Client: What surface of the target does this nanobody cover?

The target is human prolactin-inducible protein: QDNTRKIIIKNFDIPKSVRPNDEVTAVLAVQTELKECMVVKTYLISSIPLQGAFNYKYTACLCDDNPKTFYWDFYTNRTVQIAAVVDVIRELGICPDDAAVIPIKNNRFYTIEILKVE

The starting binder, numbered sequentially rather than by an antibody scheme: DVQLVESGGGLVQPGGSLRLSCVASGFDFSMYIMGWVRQAPGKGLEWVSYIFWGGPAHYADSVEGRFAISRDNAKNTLYLQMNRLKPEDTAVYYCAKEYFSGTGGDGGDFEIAGQGTQVTVSS

Consultant: It covers a largely hydrophobic face of strands, including target Ile45, Ala83, Tyr110 and Ile112, along with polar Gln81, Asn106 and Arg108. All structures and binding effects here are computed by a model, not measured. Each trial is compared with the reference, the best design so far.

Client: What do F52V, S101V and G104K do?

Consultant: Binder Phe52 rests on target Ile45, Ala83, Val85 and Tyr110, while the other two only graze the surface. The predicted effect is negative. No reliable pose emerges, so lost aromatic packing is only a possible cause.

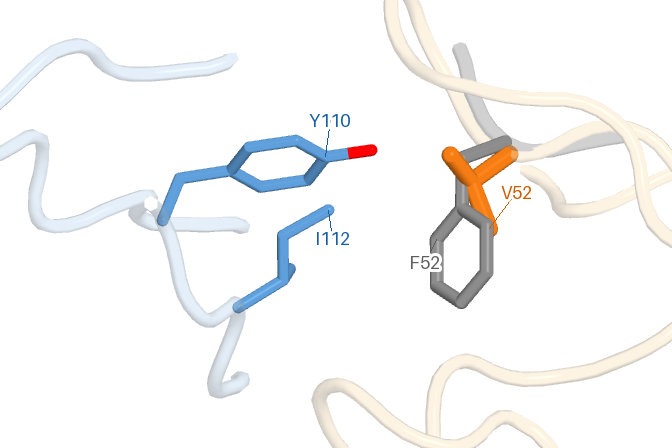
F52V near target Tyr110 and Ile112, with the old side chain gray, the new one orange and target residues blue. These views use one predicted model apiece and draw its polar contacts as dashes; some don't hold up in repeat predictions, and the text doesn't count them.

Client: And M31H, G104Y and D106H?

Consultant: Binder Met31 touches target Gln81, Gly104 skims target Asn106, Arg108 and Phe109, and Asp106 meets target Asn106. This trial scores about level with the reference, which stays. Its pose is too uncertain to interpret.

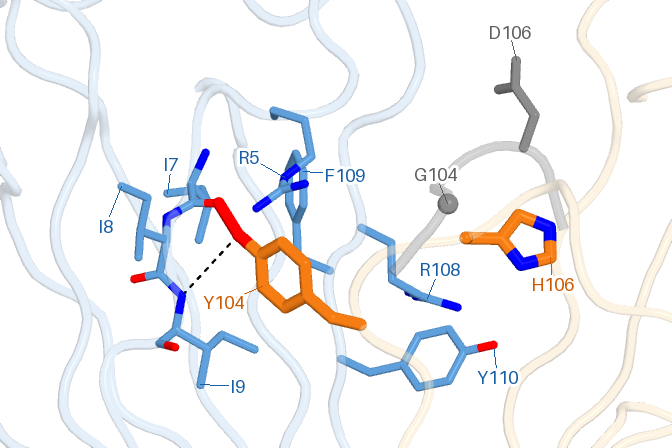
G104Y and D106H, with target residues including Ile7, Arg108 and Phe109.

Client: What about Y50W, G105H and D106Q?

Consultant: Binder Tyr50 lies against target Tyr110, Gly105 hydrogen-bonds through its backbone to target Asn106 and Arg108, and Asp106 touches that same asparagine. Predicted binding is essentially unchanged, and the swaps are dropped. The new contacts cannot be placed reliably.

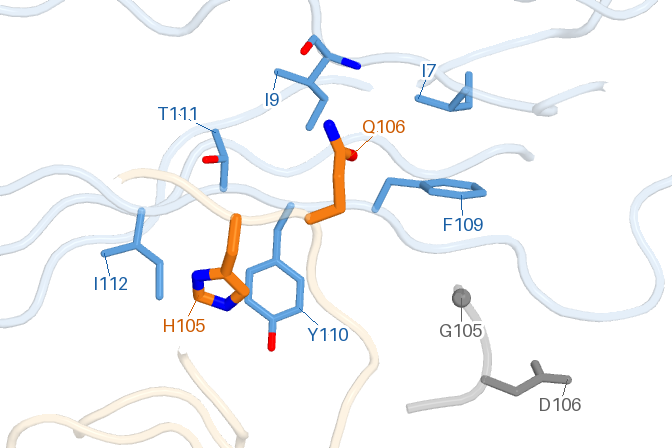
G105H and D106Q, with target residues including Phe109, Tyr110 and Ile112.

Client: How do Y50D, G102I and D106K fare?

Consultant: Binder Tyr50 and Asp106 sit as before, and Gly102 pairs backbones with target Tyr110. The variant underperforms in silico. Without a dependable pose, no single swap can be blamed.

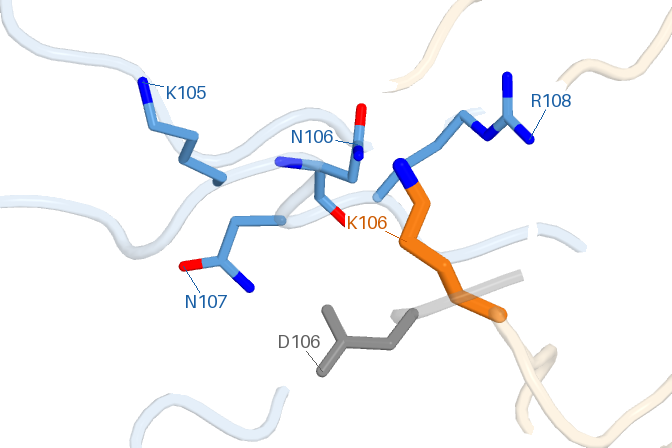
D106K with target Lys105, Asn106, Asn107 and Arg108.

Client: And F52R, A57N and E98F?

Consultant: Binder Phe52 covers the hydrophobic patch, Ala57 brushes target Arg108, and Glu98 hydrogen-bonds to target Tyr110. This design is predicted to bind more weakly. Its pose is uncertain, but putting charge on that patch or removing the hydrogen bond could be costly.

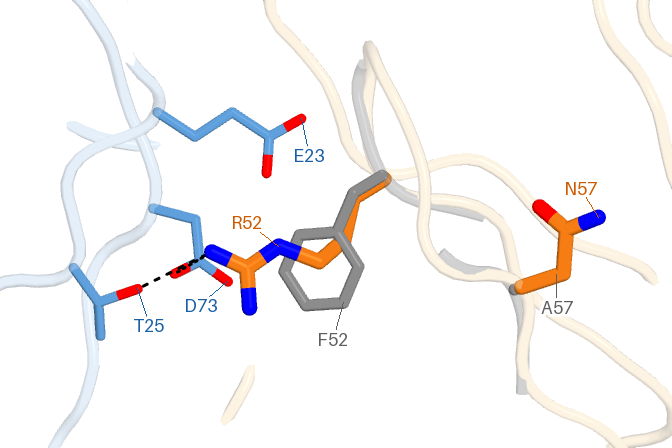
F52R and A57N with target Glu23, Thr25 and Asp73, the old binder overlaid on the new pose.

Client: What happens with H58F, G105M and D109N?

Consultant: Binder His58 leans on target Arg108, Gly105 makes its backbone bonds, and Asp109 has no lasting contact. The predicted effect is strongly positive, and this becomes the reference. Binder Phe58 reaches target Ile45 as well as Arg108, while Met105 lies against target Asn106 and Phe109. Binder Asp106 gains a salt bridge to target Arg108, though Tyr50 loses its packing. Wider hydrophobic coverage plausibly helps, but the swaps cannot be credited separately.

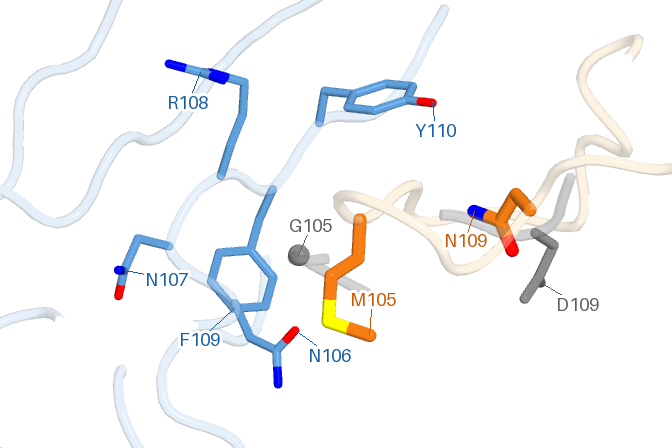
G105M and D109N, with target Asn106 through Tyr110.

Client: What does F100N do alone?

Consultant: Binder Phe100 sits against target Ile112. The predicted effect is roughly neutral, so phenylalanine stays. Binder Asn100 hydrogen-bonds to target Gln81 instead, and gains and losses across the interface may cancel.

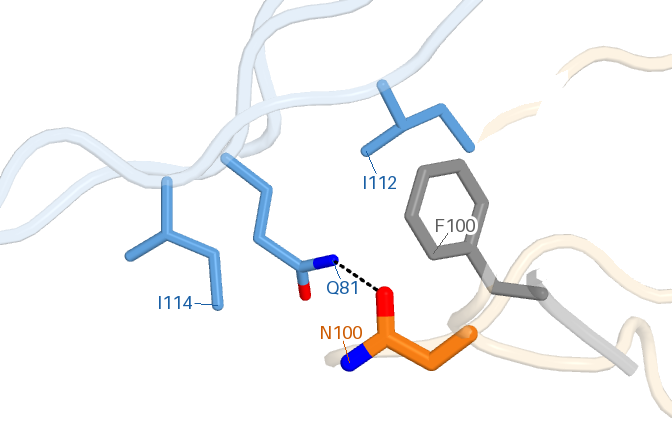
F100N with target Gln81, Ile112 and Ile114.

Client: And I33L, F58D and F100L?

Consultant: Binder Ile33 touches target Tyr110, Phe58 spans target Ile45 and Arg108, and Phe100 meets target Ile112. The trial scores below the reference. The pose shifts, and although both leucines pack, binder Asp58 scarcely reaches target Arg108 and leaves Ile45. Losing that ring is a plausible cause, though it is not isolated.

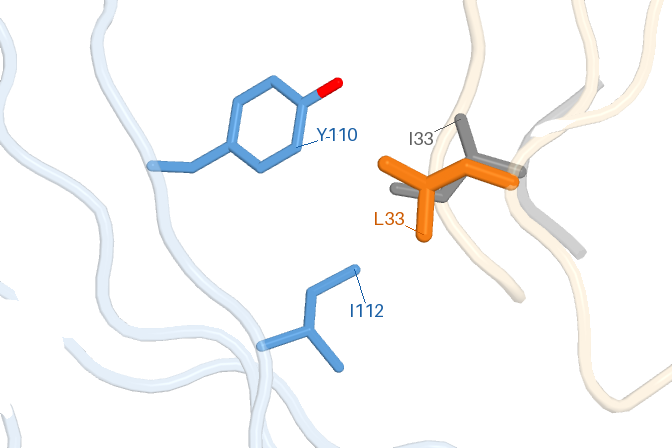
I33L with target Tyr110 and Ile112.

Client: What about M31D, P56D and S101G?

Consultant: Binder Met31 packs against target Gln81 and bonds to it through the backbone, Pro56 touches target Ile45, and Ser101 has no stable partner. This scores slightly above the reference and replaces it. Binder Asp31 keeps the backbone bond and Asp56 the packing. Binder Gly102 now pairs backbones with target Ile112, Thr103 bonds to target Thr111, and Tyr50 regains target Tyr110. Glycine may help the loop settle along the strand.

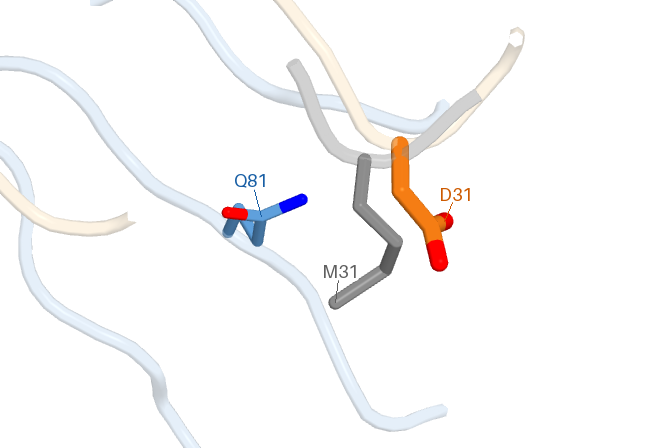
M31D with target Gln81.

Client: And D106H by itself?

Consultant: Binder Asp106 holds target Arg108 by a salt bridge and backbone pairing. The variant is predicted to bind far more weakly. Histidine still contacts that arginine but loses the salt bridge, while binder Trp53 leaves target Ile112 and Phe58 leaves target Ile45. These losses may add up, although the same swap was part of an earlier neutral trial, so context seems to matter.

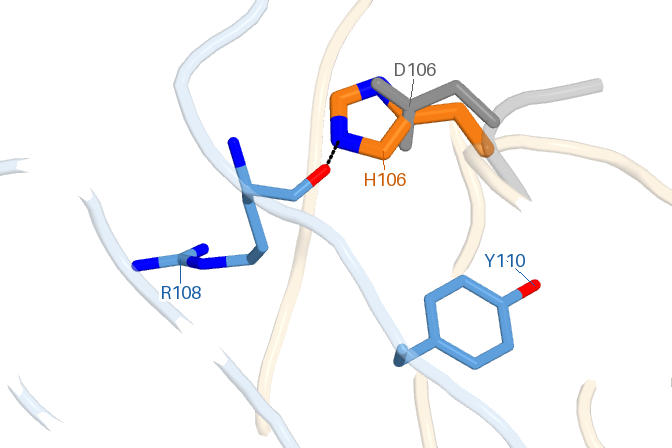
D106H with target Arg108 and Tyr110.

Client: How does Y50E compare?

Consultant: Binder Tyr50 rests on target Tyr110. The swap scores about even with the reference and is not kept. Glutamate preserves that packing and adds a hydrogen bond, perhaps offsetting the loss of binder Asp106's salt bridge, which therefore does not look indispensable.

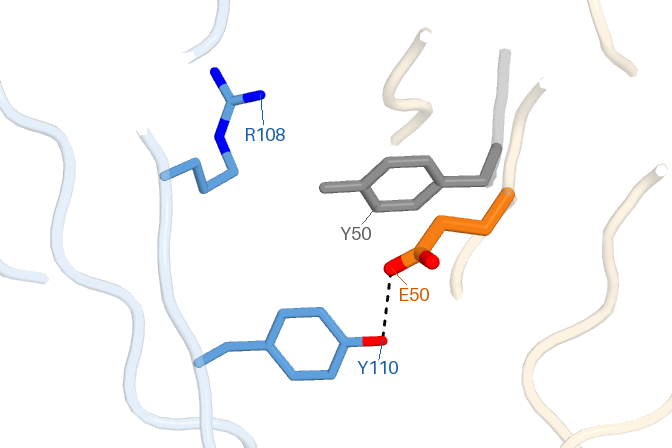
Y50E with target Arg108 and Tyr110.

Client: What comes of T103G, G104Y and G108D?

Consultant: Binder Thr103 bonds to target Thr111, Gly104 pairs backbones with target Tyr110, and Gly108 has no regular contact. The combination outperforms the reference in silico and is carried forward. Binder Tyr104 packs against target Asn106 and Phe109 and bonds to the backbone of target Ile7. The backbone pairing slides by a residue, so binder Gly101, Gly103 and Met105 face target Ile112, Tyr110 and Arg108, respectively. The new alignment, the added ring or both may explain the gain.

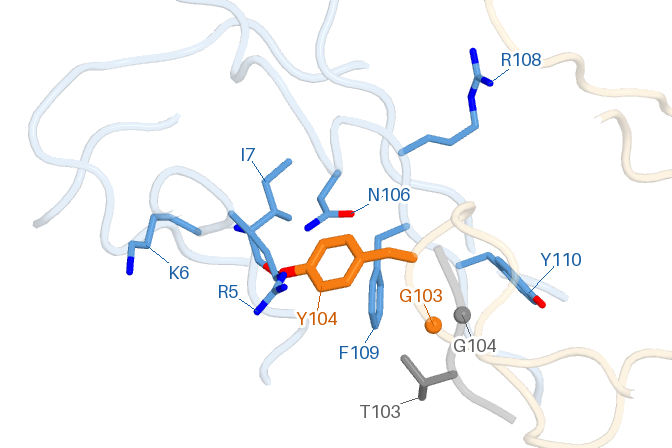
G104Y and T103G, with target residues including Ile7, Asn106, Phe109 and Tyr110.

Client: And D106T?

Consultant: Binder Asp106 now only grazes target Asn106. The predicted effect is negative. Threonine just brushes target Arg5, so local contacts explain little. The cost may be indirect, since binder Ile33 and Tyr50 come off target Tyr110, and Phe52 off target Ala83.

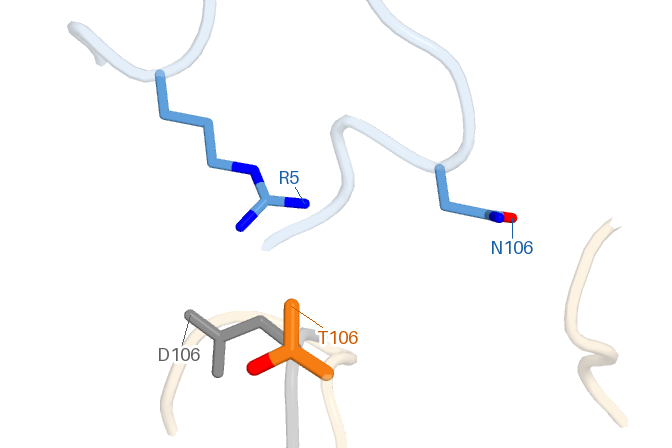
D106T with target Arg5 and Asn106.

Client: What about G107V?

Consultant: Binder Gly107 makes no persistent target contact. The variant is predicted to bind more tightly and becomes the reference. Valine makes none either, so contacts do not explain this. It might restrict the loop's flexibility.

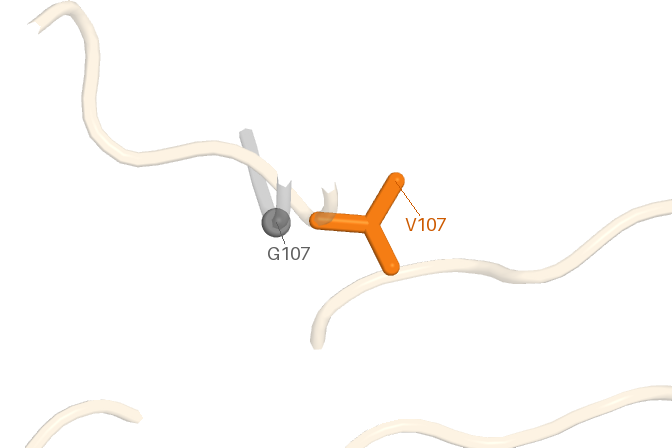
G107V, with no target residue close enough to draw.

Client: And G103I?

Consultant: Binder Gly103 pairs backbones with target Tyr110. This swap scores far below the reference. Isoleucine keeps the bond, but binder Ile33, Tyr50 and Phe52 lose contact with target Ile112, Tyr110 and Ala83, respectively. A bulky side chain probably fits poorly in this alignment; the earlier threonine occupied a different one.

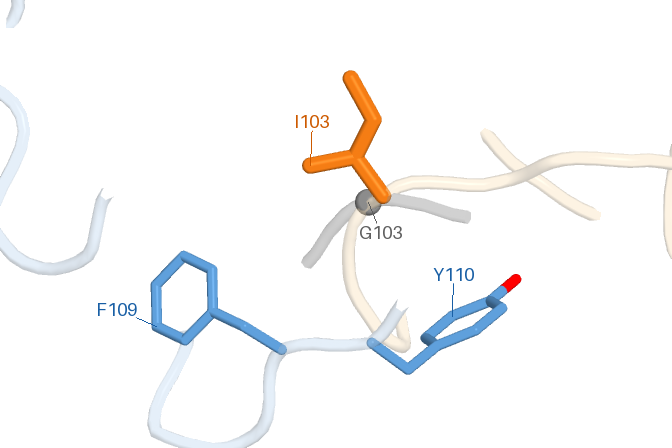
G103I with target Phe109 and Tyr110.

Client: Which design comes out best overall?

Consultant: The one carrying M31D, P56D, H58F, S101G, T103G, G104Y, G105M, G107V, G108D and D109N. It scores far above the start, with a confidently modelled interface.

Its sequence is: DVQLVESGGGLVQPGGSLRLSCVASGFDFSDYIMGWVRQAPGKGLEWVSYIFWGGDAFYADSVEGRFAISRDNAKNTLYLQMNRLKPEDTAVYYCAKEYFGGGYMDVDNFEIAGQGTQVTVSS

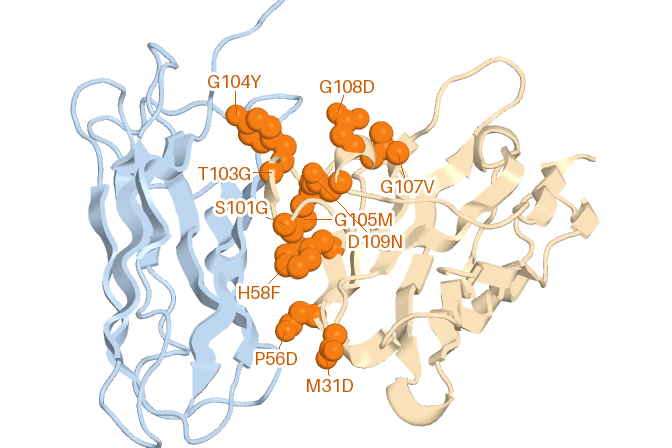
The final complex, with the target pale blue, the binder pale orange and side chains that differ from the start as orange spheres.

Client: So what does this target want from a binder?

Consultant: The predictions favor aromatic residues at binder positions 52, 53 and 58 over the patch around target Ile45. Binder Ile33, Tyr50 and Glu98 surround target Tyr110 with packing and hydrogen bonding, and position 50 also accepts glutamate. Binder Trp53 reaches widely, but its importance is inferred from contacts alone.

They also favor a binder loop that pairs backbones with the target strand from Arg108 to Ile112. That loop has glycines at 101 and 103, tyrosine at 104, methionine at 105, aspartate at 106 and valine at 107, with single swaps supporting only 103, 106 and 107. They argue against bulk at binder position 103, against replacing Asp106 and, less certainly, against removing the rings at 52 and 58.